The target is a ChrR-like cupin domain-containing protein from Halobacteria. The site considered here spans several glutamate-rich strands and their neighbouring loops, with basic and hydrophobic side chains interspersed.

Target sequence: MYKSSRDKGSSVPTIDRELFDPFGEDSGLNWEEERPGVYERVVYEDEDGQCTRFVRMEPGAEIPDRITHDFYEEVFIIEGGLIDTHLDEVFTRGMYCCRTPGMEHGPYVAPIGCLTIGHRYYD

The binder is a nanobody (VHH) with this starting sequence: QVQLVESGGGLVQAGGSLRLSCAASGFGSVNDLMAWFRRAPGKEREFVAAIRLDRGKIYYTDSVKGRFTISRDHAKNTVSLQMNSLRPEDTAVYYCARQGIMTDSLDESWFYYWGQGTRVTVSA

In silico complex, binder last:
């Protein structure tokens, strides 16, 4: 017998939901601003820190700092692209990464905008 | 839209205790880093304590370790700072802040949402 959770977090209406359009009107999800021109839409998260989210950067949006974090992160570019201004490289639709804890990345600019899906998790 | 409102500030004698609370609208994600910063008169704002809402990892500045405890109350959508053994040097305006993109950095530039602050005065 397992315990039923009646007080689920309001930000994750997707648990045990079959295939649906996460950008559709009936998704129950919202874009939330992280910084000017950068938005996230969380489709999965749990109490252990696992998270799956979309990130949308508007055309011209920037993440102007070097980023590091203590979790694993996989990212797939769905649309648009990023300029990595540290590496002087362009990343576009269909590209993928798997970052381990402590990997420095960015800064980024999204001249034409960018949409990604990402997974963050801990071992 | 995230909004942060601090409460619980006031006047307390040295050695006393005070509990600050931060009420968050839109707060419910376990992926956010929430923090307390403070600004003492004539000084720059400095980091005090932070908690990751996903796994509960907690950070403290050295001067408050063992005296301050940060915690989150999921049911009340609040983040709290229990301040014990207060000293006159703890006198400051305390700010609640939320990091929009989680990083390992505790630098204030990575926190995009801020409360208006609550004043704590510790008398000798």
């Amino acid at each position: 017998m397992y315990k039923s959770s009646r007080d689920k977090g309001s930000s994750v209406p997707t648990i045990d939901r079959e295939l649906f359009d996460p950008f559709g009107e009936d998704s129950g999800l919202n874009w939330e601003e992280e910084r000017p021109g950068v938005y996230e839409r969380v489709v999965y998260e749990d109490e252990d820190g696992q998270c799956t989210r979309f990130v949308r950067m508007e055309p011209g949006a920037e993440i102007p700092d070097r980023i590091t974090h203590d979790f694993y992160e996989e990212v797939f570019i769905i649309e648009g692209g990023l300029i990595d201004t540290h590496l002087d490289e362009v990343f576009t639709r269909g590209m993928y990464c798997c970052r381990t804890p402590g990997m420095e990345h960015g800064p980024y600019v999204a001249p034409i905008g960018c949409l990604t899906i990402g997974h963050r998790y801990y071992d | 839209q995230v909004q942060l409102v601090e409460s619980g500030g006031g006047l307390v004698q040295a050695g006393g205790s005070l509990r600050l609370s931060c009420a968050a609208s839109g707060f419910g994600s376990v992926n956010d880093l929430m923090a307390w910063f403070r600004r003492a008169p004539g000084k720059e704002r400095e980091f005090v304590a932070a908690i990751r809402l996903d796994r509960g990892k907690i950070y403290y500045t050295d001067s408050v370790k063992g005296r301050f405890t940060i915690s989150r109350d999921h049911a009340k959508n609040t983040v709290s700072l229990q301040m014990n053994s207060l000293r006159p040097e703890d006198t400051a305006v305390y700010y609640c802040a939320r990091q929009g993109i989680m990083t390992d950095s505790l630098d204030e530039s990575w926190f995009y949402y801020w409360g208006q602050g609550t004043r704590v005065t510790v008398s000798a």

Residues are numbered sequentially along each chain, not by an antibody scheme. All structures and binding changes described here are computed predictions, not experimental observations. Each candidate is made from, and compared with, the best design so far, called the parent.

## Candidate 1: Met102Asp

Met102 lies in the binder's CDR3, and its contacts are unknown because the starting design cannot be placed reliably on the target. Engineered into this parent, Met102Asp is predicted to loosen binding. The variant's placement is also uncertain, leaving no contacts to explain the result, and the change is dropped.

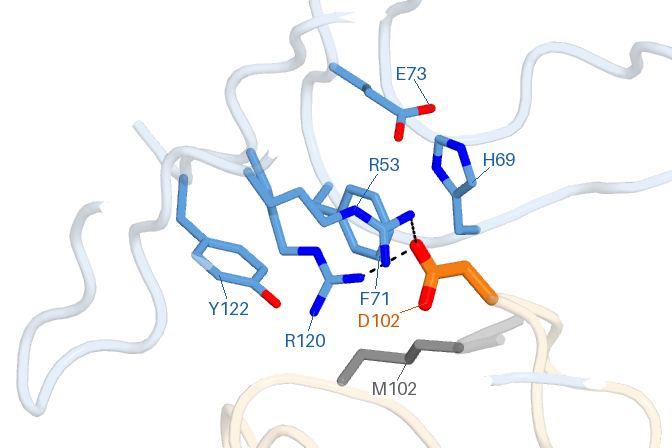
Met102Asp, with the old side chain gray, the new one orange and target residues, including Phe71, Glu73 and Arg120, blue. Each close-up shows one of several predicted models, with close polar atoms joined by dashes; the text follows the consensus of the predictions, so the two can differ.

## Candidate 2: Arg52Gly

This change removes a basic CDR2 side chain whose partners are likewise unknown. Predicted engagement of the target by the Arg52Gly variant wanes. Lost positive charge or added flexibility could be responsible, but there is no dependable structure to decide. Arg52 stays.

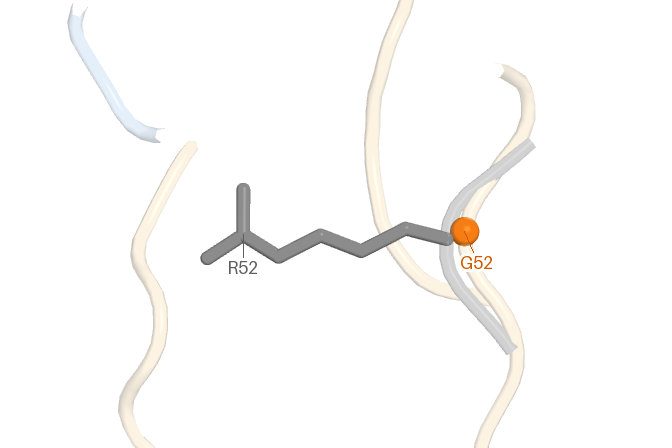
Arg52Gly, with the old binder laid onto the new pose and no target residue near enough to draw.

## Candidate 3: Gly28Thr

Gly28, in CDR1, has no side chain and no assignable contacts. In the model, Gly28Thr appears beneficial to binding. The complex now has a well-defined arrangement, in which Thr28 hydrogen-bonds to target Glu32 through both backbone and hydroxyl. This double hold probably helps anchor the loop, and the candidate becomes the parent.

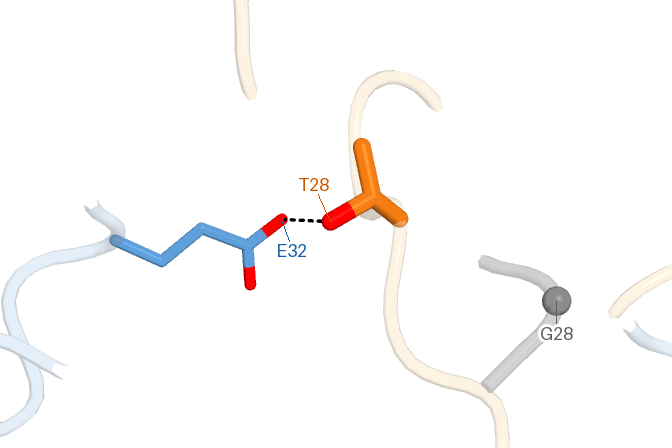
Gly28Thr beside target Glu32, with the old binder laid onto the new pose.

## Candidate 4: Met102Asp

In the parent carrying Thr28, binder Met102 rests against target Val38 and Ile63. With Met102Asp, the modelled association seems to improve. Asp102 lies against target Phe71 and forms a salt bridge with Arg120, which plausibly outweighs the like charge of nearby target Glu40. Binder Ile101 also settles against target Glu34, Arg35 and Ile63, although some contacts elsewhere are lost.

The same change was unfavourable in the starting design, so its value seems to depend on the arrangement that Thr28 supports. Asp102 is carried forward.

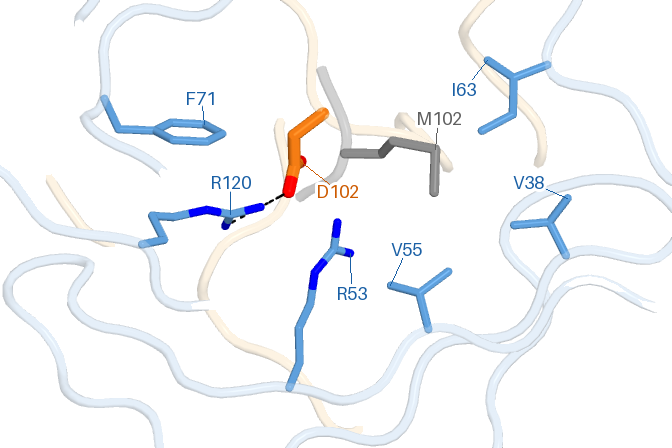
Met102Asp among target Val38, Ile63, Phe71 and Arg120.

## Candidate 5: Tyr113Asp

Tyr113 of CDR3 hydrogen-bonds to the backbone of target Glu33. For this binder, Tyr113Asp is predicted to hinder binding severely, and no reliable placement remains. A likely cause is that the change brings a carboxylate close to target Glu32 and Glu33. The parent stands.

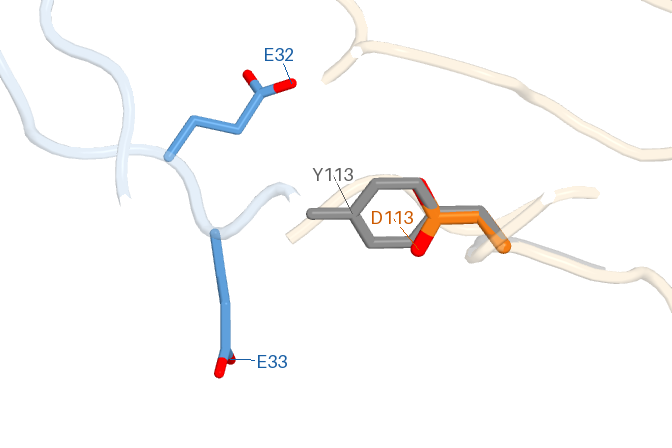
Tyr113Asp near target Glu32 and Glu33, with the variant laid onto the parent's pose.

## Candidate 6: Ser29Asn

Ser29 of CDR1 hydrogen-bonds to target Glu45. Introduced into the parent, Ser29Asn is expected to roughly preserve binding. Asn29 bonds instead to target Glu40 and touches Val42, while binder Asp104 loses a bond to the backbone of target Asp70. The exchange appears about even, and Ser29 is kept.

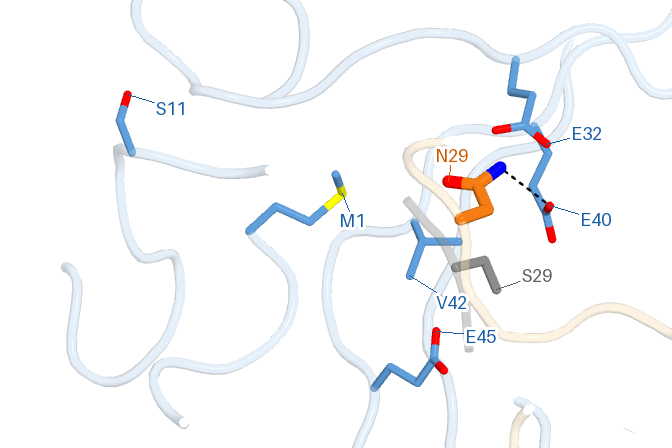
Ser29Asn with target Glu40, Val42 and Glu45.

## Candidate 7: Asp104Ser

Asp104 of CDR3 lies along target Thr68 and His69, pairing backbone to backbone with Thr68. It also hydrogen-bonds to the target backbone at His69 and Asp70, despite the latter's like charge. Computed engagement by the Asp104Ser variant wanes sharply, and the complex becomes ill-defined. Serine may be unable to replace carboxylate bonds on which this parent relies. Asp104 stays.

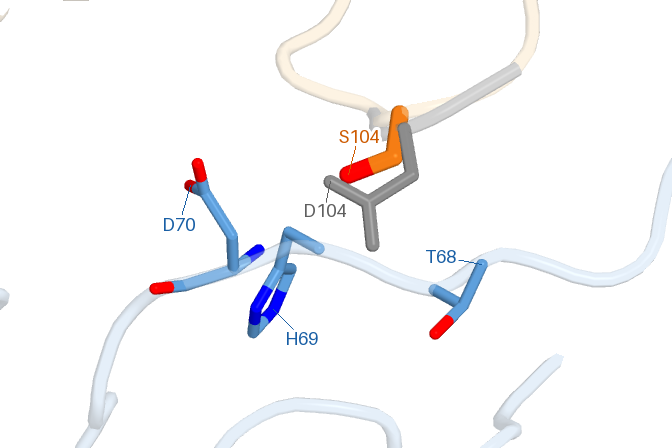
Asp104Ser beside target Thr68, His69 and Asp70.

## Candidate 8: Arg55Lys

Arg55 of CDR2 leans on target Asp48 and Tyr122. Arg55Lys appears highly detrimental to predicted binding, leaving the binder's position unresolved. Since lysine keeps the charge, the broad, flat guanidinium group is probably what suits this surface. The change is set aside.

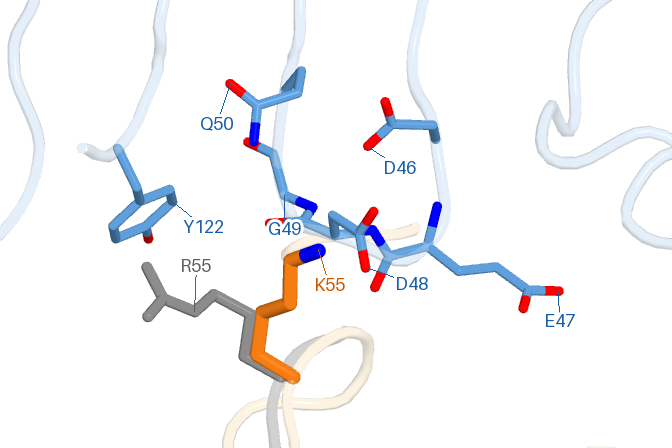
Arg55Lys near target Asp48, Gly49 and Tyr122, with the variant laid onto the parent's pose.

## Candidate 9: Arg55Gly

Here the side chain that meets target Asp48 and Tyr122 is removed altogether. With Arg55Gly, the modelled association seems to deteriorate greatly, again without a trustworthy structure. This too suggests a need for arginine's shape and reach, and Arg55 remains.

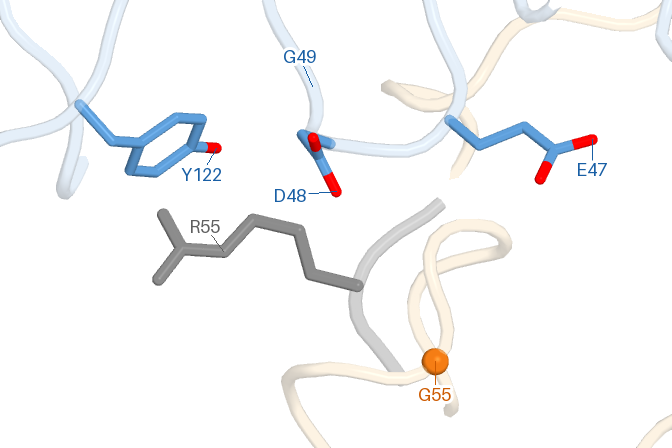
Arg55Gly near target Asp48, Gly49 and Tyr122, with the variant laid onto the parent's pose.

## Candidate 10: Tyr112Val

Tyr112 of CDR3 covers the target from Glu33 to Pro36 and hydrogen-bonds to Glu33. For this binder, Tyr112Val strongly hinders predicted binding, and no convincing complex emerges. Valine is presumably too small to cover that stretch, and it has no hydroxyl. Tyr112 is retained.

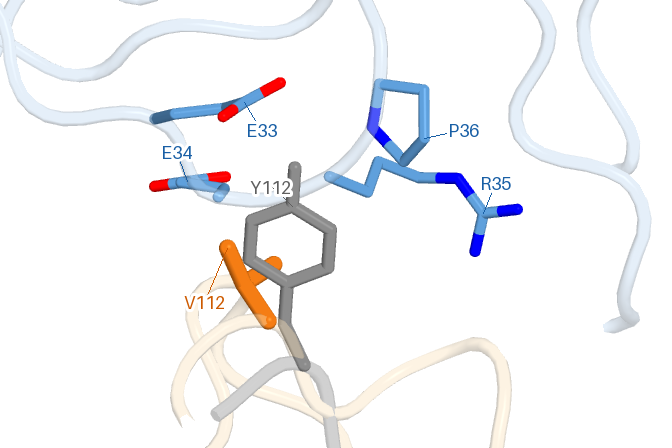
Tyr112Val with target Glu33, Glu34, Arg35 and Pro36.

## Candidate 11: Asp104Leu

This change makes binder Asp104, bonded to the target backbone from Thr68 to Asp70, hydrophobic. Built into the parent, Asp104Leu is predicted to loosen binding greatly. As with serine, the binder has no clear placement, perhaps because the carboxylate's hydrogen bonds are gone. The parent is unchanged.

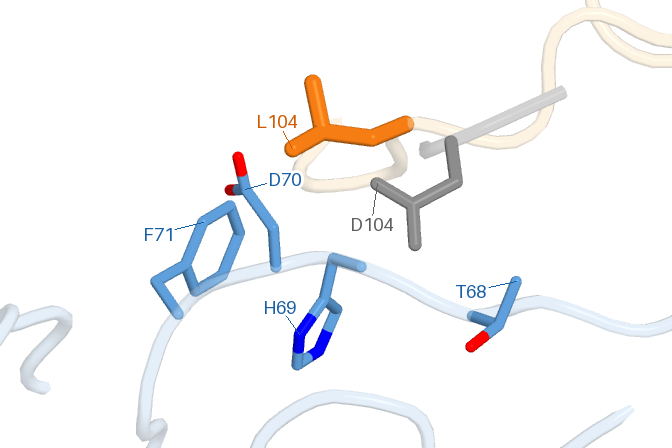
Asp104Leu with target Thr68, His69, Asp70 and Phe71.

## Candidate 12: Asp32Lys

The binder's Asp32, in CDR1, sits near the similarly charged Glu32 of the target. Predicted engagement by the Asp32Lys variant intensifies greatly. The binder shifts, and Lys32 forms salt bridges with target Glu34 and Glu40, although target Arg53 is close. Binder Ser29 moves from target Glu45 to Glu40 and Val42, and binder Thr28 reaches target Asn30, while a few other contacts lapse.

Replacing repulsion with attraction in an acidic patch is the likely source of the gain. This candidate becomes the parent.

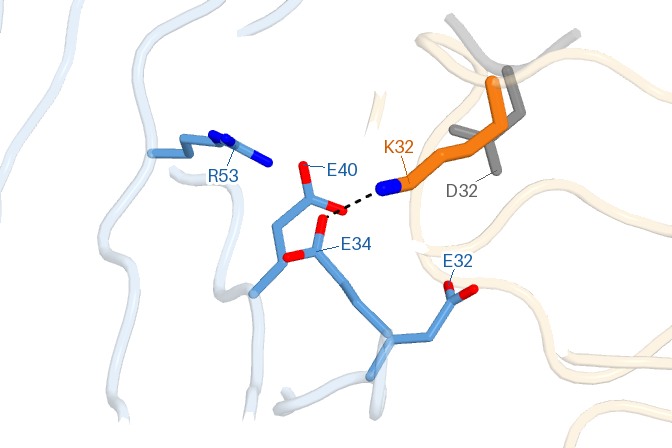
Asp32Lys among target Glu32, Glu34, Glu40 and Arg53.

## Candidate 13: Asp104Leu

With Lys32 in place, binder Asp104 hydrogen-bonds to target Thr68 and the His69 backbone, still close to Asp70. Asp104Leu appears largely inconsequential for modelled binding. Leu104 keeps the backbone pairing with target Thr68 and fits against Thr68, His69 and Asp70. The salt bridges of binder Lys32 may secure the complex enough to make this carboxylate dispensable. With no clear gain, Asp104 is kept.

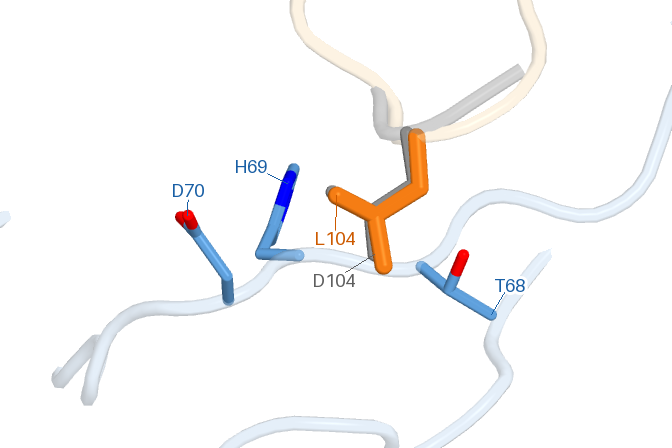
Asp104Leu beside target Thr68, His69 and Asp70.

## Candidate 14: Thr28Trp

Binder Thr28 touches target Asn30 and hydrogen-bonds to Glu32. With Thr28Trp, the computed association seems to deteriorate. Trp28 only grazes target Glu45, and although binder Arg52 gains a salt bridge to target Asp70, this apparently does not compensate. The bulky indole seems unable to reproduce threonine's close polar fit, so Thr28 stays.

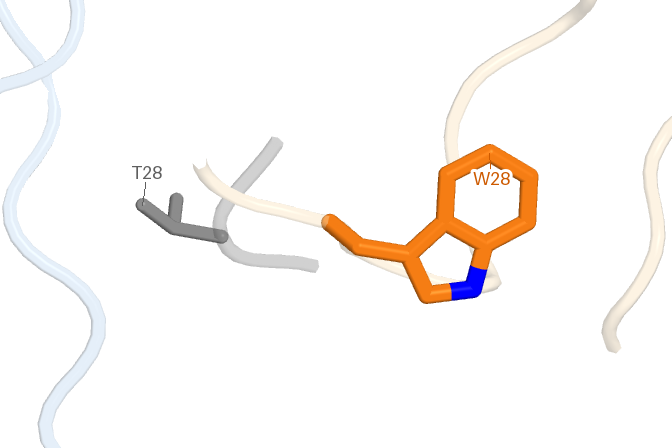
Thr28Trp, with the old binder laid onto the new pose and no target residue near enough to draw.

## Candidate 15: Tyr113Val

In this parent, binder Tyr113 rests on target Glu32 and bonds to the Glu33 backbone. Tyr113Val is predicted to be about binding-neutral. Val113 makes no persistent contact, while binder Ser29 and Asn31 gain bonds to target Glu45. Tyrosine thus seems dispensable here, suggesting that charge was aspartate's problem, although that candidate also lacked Lys32. The parent stands.

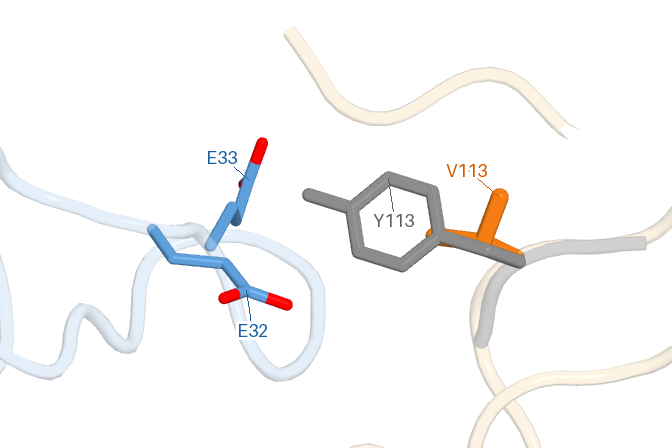
Tyr113Val near target Glu32 and Glu33.

## Candidate 16: Ile101Leu

Ile101 of CDR3 nestles among target Glu34, Arg35, Ile63 and Ile67. Engineered into the parent, Ile101Leu is expected to loosen binding greatly. Leu101 loses target Ile67 but keeps the other partners, and binder Arg55 leaves target Asp48. Isoleucine's branching may fit better, though these modest differences do not fully explain so large an effect. Ile101 is retained.

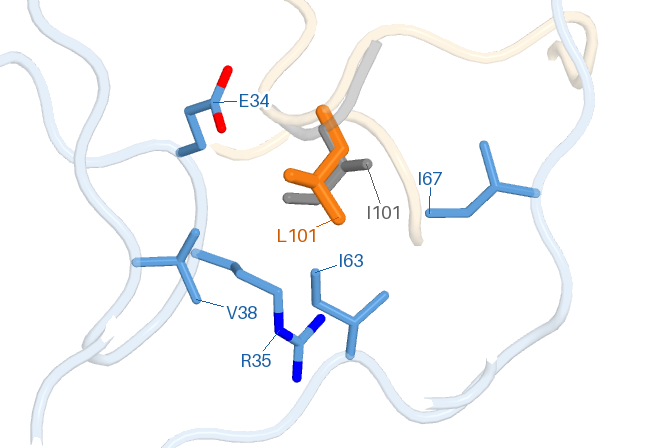
Ile101Leu among target Glu34, Arg35, Ile63 and Ile67.

## What the target favours

The best design overall is candidate 12, Gly28Thr/Asp32Lys/Met102Asp, which is predicted to bind far better than the start.

Final sequence: QVQLVESGGGLVQAGGSLRLSCAASGFTSVNKLMAWFRRAPGKEREFVAAIRLDRGKIYYTDSVKGRFTISRDHAKNTVSLQMNSLRPEDTAVYYCARQGIDTDSLDESWFYYWGQGTRVTVSA

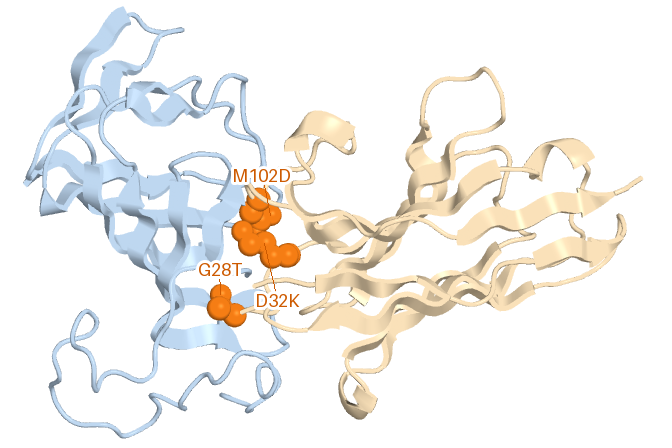
The whole final complex, with the target pale blue, the binder pale orange and side chains that differ from the start as orange spheres.

The predictions favour charges matched locally: lysine at binder position 32 for target Glu34 and Glu40, and aspartate at binder position 102 for target Arg120. That aspartate helps only once the small, polar Thr28 is present to hold target Glu32. Shape appears to matter too, favouring binder Ile101 against target Ile63 and Ile67, binder Tyr112 across target Glu33 to Pro36, and binder Arg55 against target Asp48 and Tyr122.

The binder has more latitude at position 29, which accepts asparagine, and, with Lys32 present, at 104 and 113, which accept leucine and valine respectively. The predictions argue against aspartate at 32 or 113, tryptophan at 28, and removal of the Arg52 side chain. They also disfavour shrinking Tyr112 and making even conservative replacements of Arg55 or Ile101.